An aspartate sits in the middle of a helical face of YxiS, a protein from Bacillales, with hydrophobic side chains beside it and more charges a turn further along. This face is the target for a series of nanobody mutants. All structures and outcomes here are predictions from a structural model, plausible but untested by experiment.

Target sequence: MDNKSVEELIIKKYQDGEKTMIRLFVEWCRNHQLDPHMVYHLAYPEQEKNSILIEILEEIDQQDPLKIPDHTLLEVLQYFGNDELAFVVVDLIEKKSRRS

Starting nanobody: ELQLVESGGGLVQAGGSLTVSCAASGRGFEDLSLGWSRQAPGKERELVAGISALGTTRYADTVKGRFTISRDNAKNTLYLQMNSLKPEDTAMYYCAARELSSDLSATTYWGQGTQVTVSG

Predicted complex (target, then binder):
Amino acid sequence: MDNKSVEELIIKKYQDGEKTMIRLFVEWCRNHQLDPHMVYHLAYPEQEKNSILIEILEEIDQQDPLKIPDHTLLEVLQYFGNDELAFVVVDLIEKKSRRS
Amino acid sequence: ELQLVESGGGLVQAGGSLTVSCAASGRGFEDLSLGWSRQAPGKERELVAGISALGTTRYADTVKGRFTISRDNAKNTLYLQMNSLKPEDTAMYYCAARELSSDLSATTYWGQGTQVTVSG
Repeated sequence: MDNKSVEELIIKKYQDGEKTMIRLFVEWCRNHQLDPHMVYHLAYPEQEKNSILIEILEEIDQQDPLKIPDHTLLEVLQYFGNDELAFVVVDLIEKKSRRS
Repeated sequence: ELQLVESGGGLVQAGGSLTVSCAASGRGFEDLSLGWSRQAPGKERELVAGISALGTTRYADTVKGRFTISRDNAKNTLYLQMNSLKPEDTAMYYCAARELSSDLSATTYWGQGTQVTVSG
């Protein structure tokens, strides 16, 4: 499956809700070797562990990684109103760019 | 360490405009990710707008098109221009700064807040 086909699938799943959004976030973290729990905590430090995040991490170990473009994740996060997480993702992208 | 002090809040009529400011003391302002969050009585604090160290802005959908975040690194100051204000915008507005270290740990600093009240 090429990158264009993956992007189209993600767009068609925008309406599937919070679980789909968190799955894309977890895949993006895998693409960048980031711990999804740590990144999520940066955005929402007052929240307890996210049970959907835990569920997805158990599932995703059984599947090949998907490549998630930065802009695709940011669009999905904004669509679902996860502005704090989107802002953390921007910071991480920018920090990575400055290090290289 | 870093201290954040908000100012510019007040009472404004619906449809009006207001600018709130956040003065930062300390070094490294240009490397910080900055934002405005708000909290109304009985509600959770929510991000209103953010601006990254490189100037990338993001807004909550409820304020998009009405609010503008900006930063002046020479003055160590963060701004939020609020236009077309609604009673629903009434809240305590907090300045926040995030310092992300090279090992990806983060420190978040908060101001004491400035009250914005929109009547009518």

Numbering is sequential along each chain and follows no antibody scheme. The aspartate is the target's D91, and both chains happen to have an R98. Each mutant is compared with the parent sequence, meaning the best design so far.

## D31A

Problem: What happens when D31A trims an aspartate in the binder's CDR1 to alanine?

Solution: The swap is predicted to impair binding. D31 only grazes the target's R98, yet the mutant has no reliable placement on YxiS. A loose attraction between opposite charges may be lost, though so faint a contact explains little.

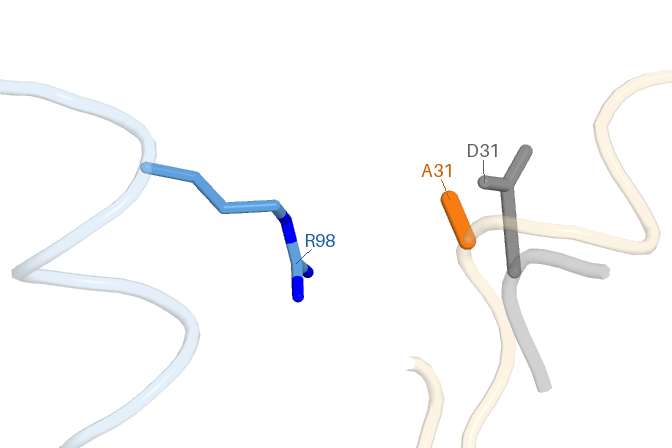
D31A beside the target's R98, with the old side chain in gray, the new one in orange and the target in blue. Dashes in these pictures mark polar contacts in a single prediction; the discussion ignores those that don't recur across predictions.

## R58K

Problem: R58K keeps a positive charge in CDR2 but changes the group carrying it. How does the mutant fare?

Solution: It gives a predicted loss. The arginine hydrogen-bonds to the target's Q78 and rests against A86 and F87, while the lysine mutant's position is uncertain. Charge alone seems insufficient, and the slimmer lysine may cover this patch less well.

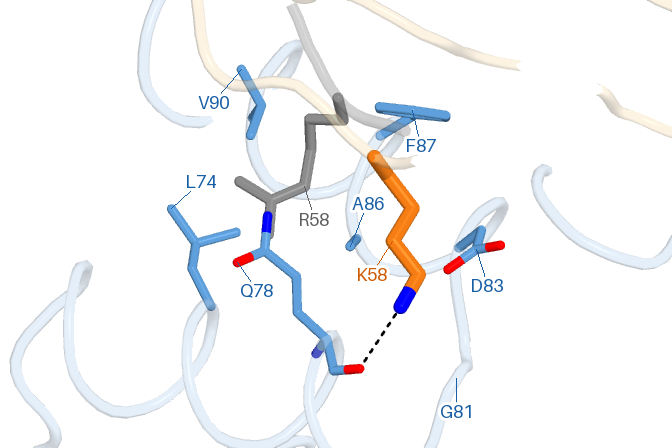
R58K among target residues including Q78, A86 and F87.

## S33R

Problem: What does a long, charged side chain do in CDR1, as in S33R?

Solution: It is predicted to impair binding. The serine lies against the target's F87 and hydrogen-bonds to D91. Arginine could in principle pair with that aspartate, but no dependable complex emerges, perhaps because it is too long for the space.

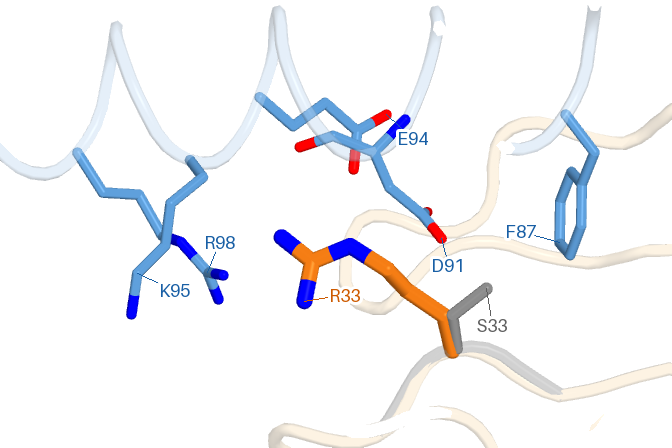
S33R overlaid on the parent's pose, near the target's F87, D91 and E94.

## R98Y

Problem: R98Y exchanges an arginine in the binder's CDR3 for an aromatic residue. Which way does the prediction move?

Solution: The result is a predicted loss. The arginine forms a salt bridge with the target's D91, which neutral tyrosine cannot reproduce. That probably explains why the mutant finds no convincing fit.

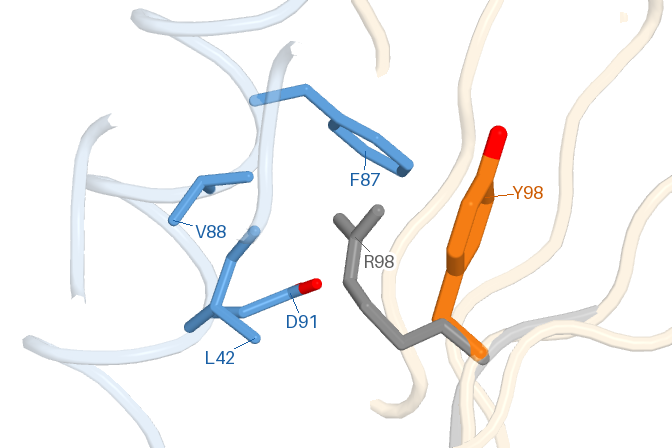
The binder's R98Y superimposed on the parent's pose, with the target's F87, V88 and D91.

## T56H

Problem: What follows when T56H puts an imidazole ring into CDR2?

Solution: A predicted loss follows. Threonine's methyl and hydroxyl suit its two roles, packing against the target's V90 and hydrogen-bonding to E94. Histidine may be the wrong shape to do both, although its own contacts remain uncertain.

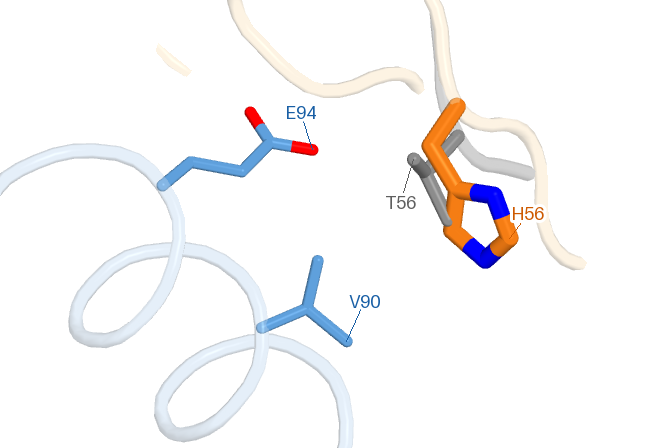
T56H beside the target's V90 and E94.

## R98S

Problem: Suppose the binder's CDR3 arginine becomes small and polar. What does R98S do?

Solution: This swap is predicted to impair binding. The salt bridge to the target's D91 is gone, and no clear binding mode remains. Serine can donate a hydrogen bond, but it has neither the reach nor the charge of arginine.

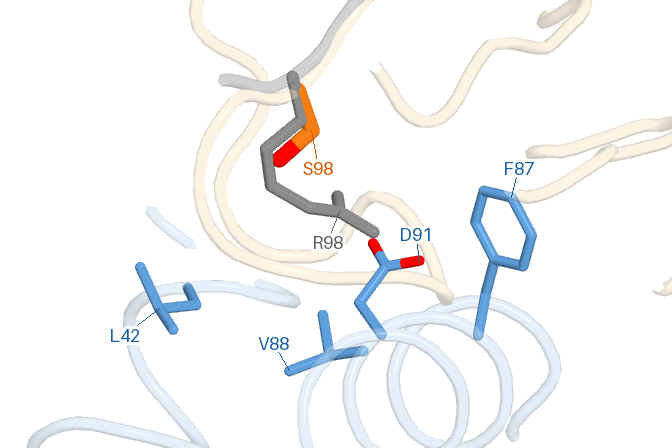
The binder's R98S laid onto the parent's pose, near the target's F87 and D91.

## S33A

Problem: S33A removes just a hydroxyl from CDR1. What is the effect?

Solution: The effect is a predicted loss. Alanine cannot make serine's hydrogen bond to the target's D91, and the mutant is not placed with any certainty. Together with S33R, this suggests that the position needs both small size and a hydrogen-bonding group.

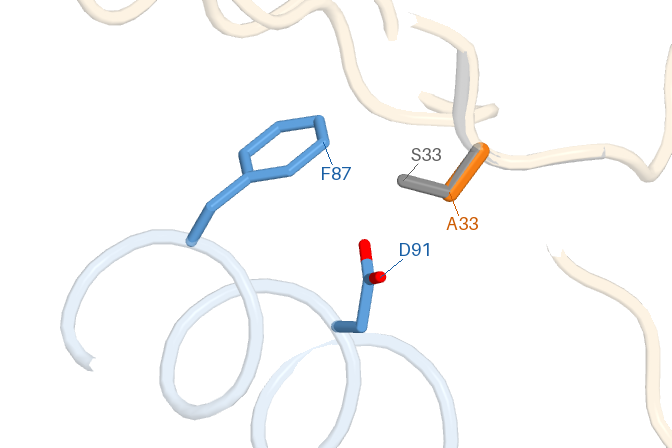
S33A overlaid on the parent's pose, with the target's F87 and D91.

## D31I

Problem: How does a branched hydrophobic residue fare in CDR1, with D31I?

Solution: Isoleucine is predicted to impair binding. The light touch of D31 on the target's R98 gives way to an ill-defined complex. Alanine and isoleucine differ in size but both remove the charge, which hints that the charge matters.

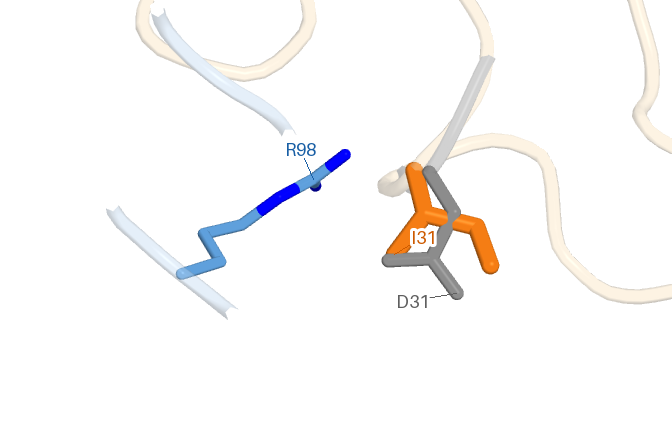
D31I superimposed on the parent's pose, near the target's R98.

## S52Y

Problem: S52Y moves a CDR2 hydroxyl to the end of an aromatic ring. What comes of that?

Solution: The mutant shows a predicted loss. Serine hydrogen-bonds to the target's E94 from close range, whereas tyrosine yields no trustworthy arrangement. Its ring probably carries the hydroxyl too far to keep that bond.

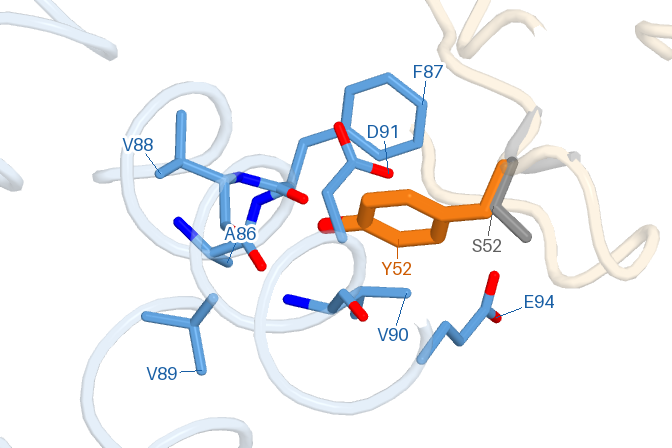
S52Y laid onto the parent's pose, among target residues including F87, V90 and E94.

## L100Y

Problem: L100Y replaces a CDR3 leucine with tyrosine. How does it compare?

Solution: It is predicted to improve binding. Leucine packs against the target's D91, L92 and K95, with a backbone hydrogen bond to K95. Tyrosine keeps the packing and trades that bond for one to D91. Its ring appears to do the leucine's job while its hydroxyl suits the central aspartate. L100Y joins the parent sequence.

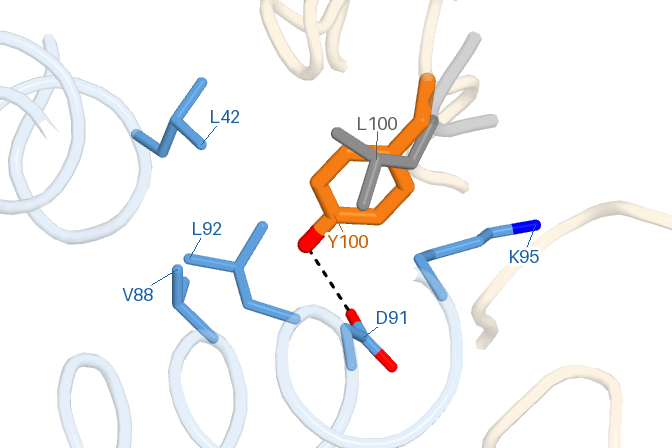
L100Y with target residues including D91, L92 and K95.

## R98S alongside Y100

Problem: With Y100 now in the binder's CDR3, what does R98S do in the same loop?

Solution: It brings a large predicted loss. The salt bridge to the target's D91 disappears again, along with any well-defined complex. Y100 reaches the same aspartate but apparently cannot stand in for the charged partner.

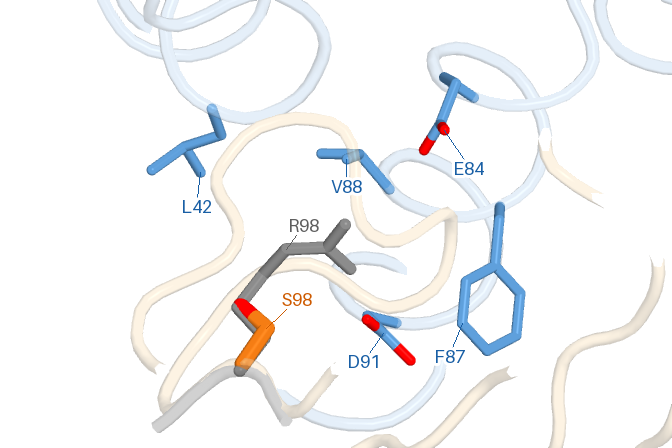
The binder's R98S overlaid on the parent's pose, near the target's E84, F87 and D91.

## Y100A

Problem: What if Y100A cuts the CDR3 tyrosine back to a methyl group?

Solution: Alanine is predicted to impair binding severely. Tyrosine hydrogen-bonds to the target's D91 and lies across D91, L92 and K95, and without it the nanobody has no reliable placement. Alanine is probably too short to cover a surface that leucine and tyrosine both reach.

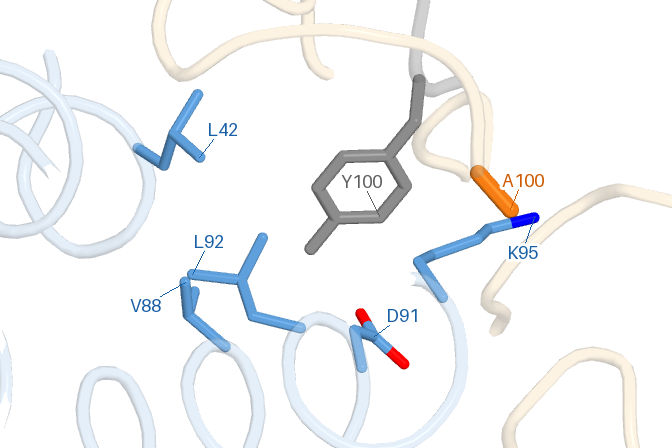
Y100A superimposed on the parent's pose, with the target's D91, L92 and K95.

## D103V

Problem: D103V turns an acidic CDR3 residue into a hydrophobic one. What is the outcome?

Solution: The outcome is a predicted gain. The aspartate has no consistent partner, while valine brushes the target's L34, L42 and L92. Elsewhere, the binder's Y100 and L104 pick up packing against the target's L42 and L34 respectively, and its Y59 gains a backbone hydrogen bond to the target's Q78. Removing a charge beside these leucines may let the loop settle more closely. D103V is carried forward with L100Y.

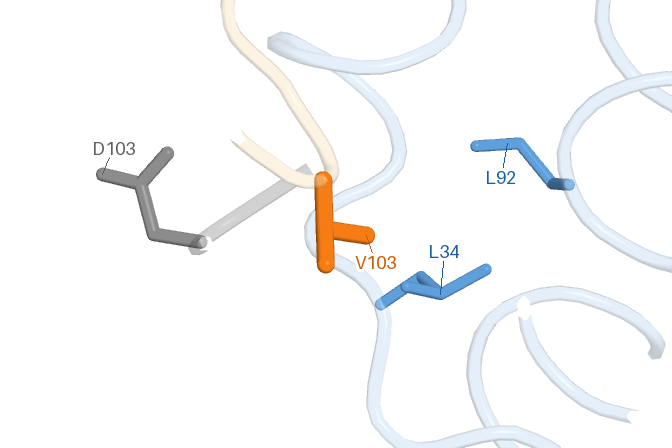
D103V near the target's L34 and L92.

## R98I

Problem: How does the binder respond to another hydrophobic residue in CDR3, through R98I?

Solution: The predicted loss is large. Isoleucine offers nothing to replace the salt bridge with the target's D91, and the mutant's position becomes uncertain. Aromatic, small polar and aliphatic replacements all fall short here, pointing to a need for arginine's charge and reach.

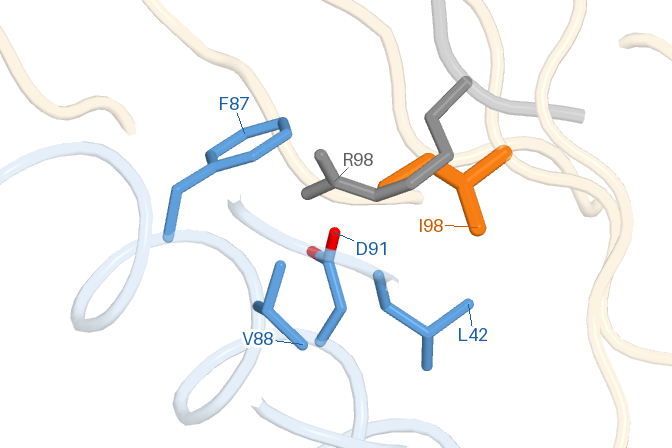
The binder's R98I among the target's L42, F87, V88 and D91.

## G50D

Problem: G50D gives a CDR2 glycine an acidic side chain. What happens?

Solution: The swap is predicted to impair binding greatly. Glycine just skims the target's F87, and the aspartate mutant finds no convincing fit. The new side chain may crowd the ring, bury a charge against it, or strain the binder's backbone.

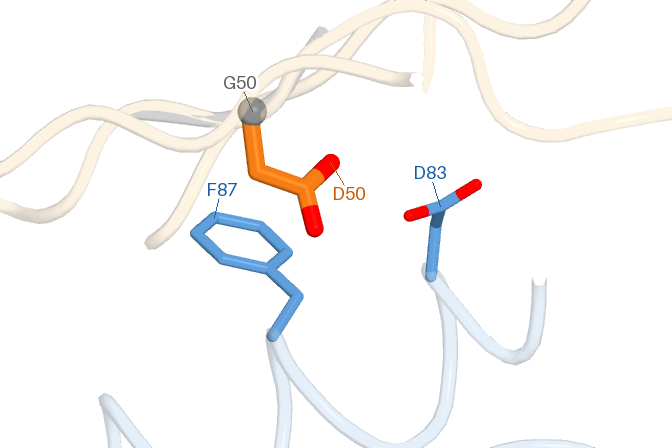
G50D laid onto the parent's pose, beside the target's D83 and F87.

## T56Y

Problem: T56Y keeps a hydroxyl in CDR2 and adds aromatic surface. Where does that leave the design?

Solution: It leaves it with a large predicted loss. Threonine's packing against the target's V90 and hydrogen bond to E94 give way to no dependable interface. As with histidine, a ring seems a poor match for a spot that suits a compact residue.

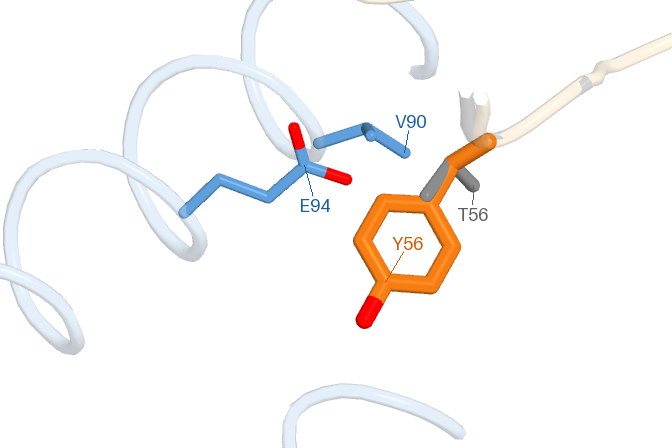
T56Y overlaid on the parent's pose, with the target's V90 and E94.

## R58I

Problem: What does R58I do by exchanging the CDR2 arginine for a branched hydrocarbon?

Solution: It is predicted to improve binding. In this parent, arginine hydrogen-bonds to the target's Q78 and leans on L74, A86 and V90. Isoleucine instead packs against Q78, A86 and F87. The predicted gain comes even though the binder's S33 loses its packing with F87 and its D61 loses a hydrogen bond to Q78.

Given the lysine result in an earlier parent, snug nonpolar packing seems to count for more here than positive charge. R58I enters the parent sequence.

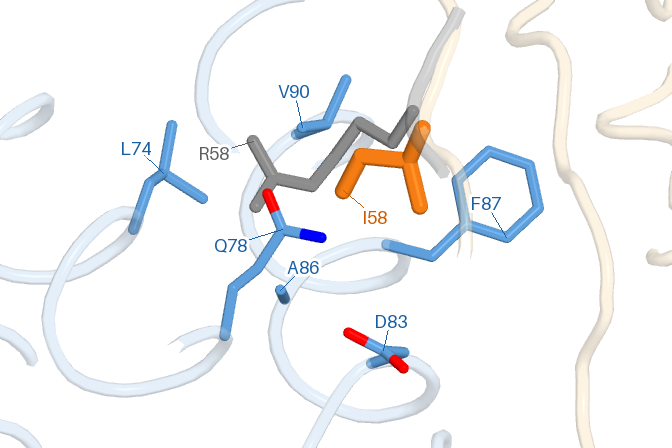
R58I among target residues including Q78, A86 and F87.

## S52E

Problem: S52E places a glutamate in CDR2. How does this mutant compare?

Solution: It suffers a large predicted loss. Serine's hydrogen bond to the target's E94 is replaced by packing against V90 and E94, which brings two negative charges close together. The binder's L54 also loses its contact with E94. Repulsion probably adds to the cost of the missing bond.

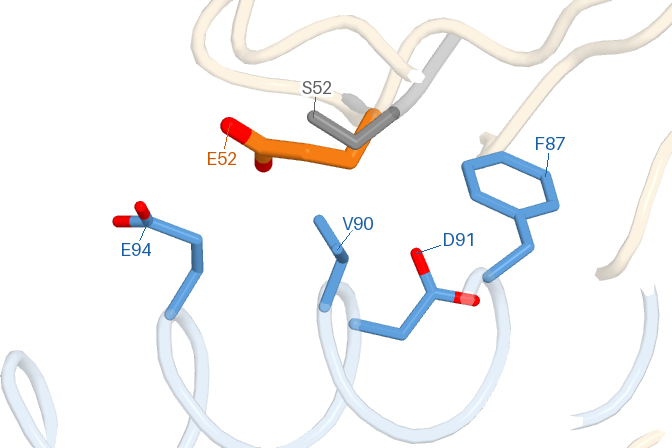
S52E with the target's F87, V90, D91 and E94.

## S52I

Problem: And if the same CDR2 position takes an uncharged side chain, as in S52I?

Solution: Isoleucine is predicted to impair binding sharply. It packs against the target's F87, V90, D91 and E94, and the binder's R98 gains contact with F87. However, E94 loses its hydrogen bonds from the binder's S52 and T56. Extra packing apparently cannot pay for depriving a carboxylate of its polar partners.

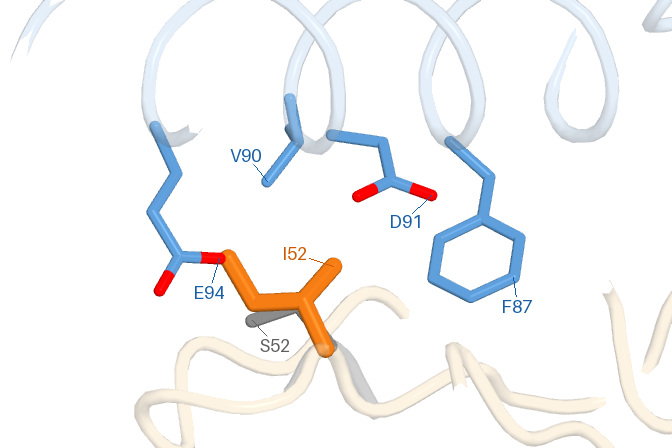
S52I beside the target's F87, V90, D91 and E94.

## What YxiS wants from a binder

The best design overall carries R58I, L100Y and D103V. It shows a large predicted gain over the start, and its interface is modelled with confidence.

Final nanobody: ELQLVESGGGLVQAGGSLTVSCAASGRGFEDLSLGWSRQAPGKERELVAGISALGTTIYADTVKGRFTISRDNAKNTLYLQMNSLKPEDTAMYYCAAREYSSVLSATTYWGQGTQVTVSG

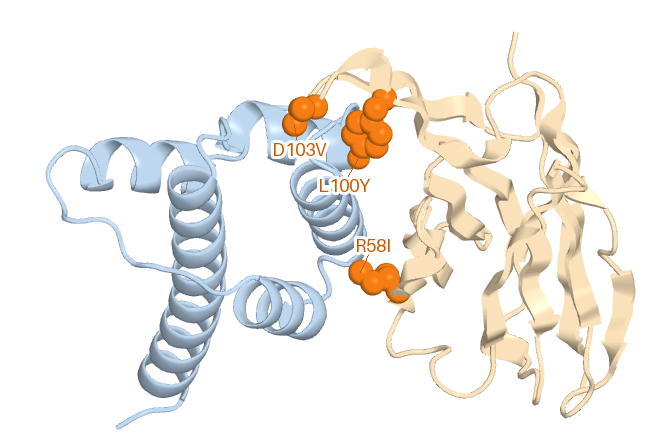
The final complex, with the target in pale blue, the binder in pale orange and the side chains changed by R58I, L100Y and D103V as orange spheres.

The predictions favor a binder that gives the target's D91 and E94 well-placed polar partners. For D91, that means arginine at binder position 98 for the salt bridge, serine at 33 for a close hydrogen bond, and tyrosine at 100 to combine a hydrogen bond with packing against the target's K95. For E94, it means the compact hydroxyl residues S52 and T56, with the binder's L54 packed alongside.

Around this polar center, the predictions favor nonpolar side chains. The binder's I58 covers the target's Q78, A86 and F87, and its framework L47 lies against D83, E84 and F87. Its L104 meets the target's L34, M38 and L92, with valine preferred to aspartate next door at 103. The binder's L47, L54 and L104 are never varied, so their roles rest on modelled contacts alone.

The predictions argue against removing the charge at binder positions 98 or 31, shrinking 100 to alanine, using lysine at 58, or putting an acid at 50 or 52. They also disfavor larger side chains at 33, 52 and 56, where a small residue with a well-aimed hydroxyl appears to be worth more than added surface.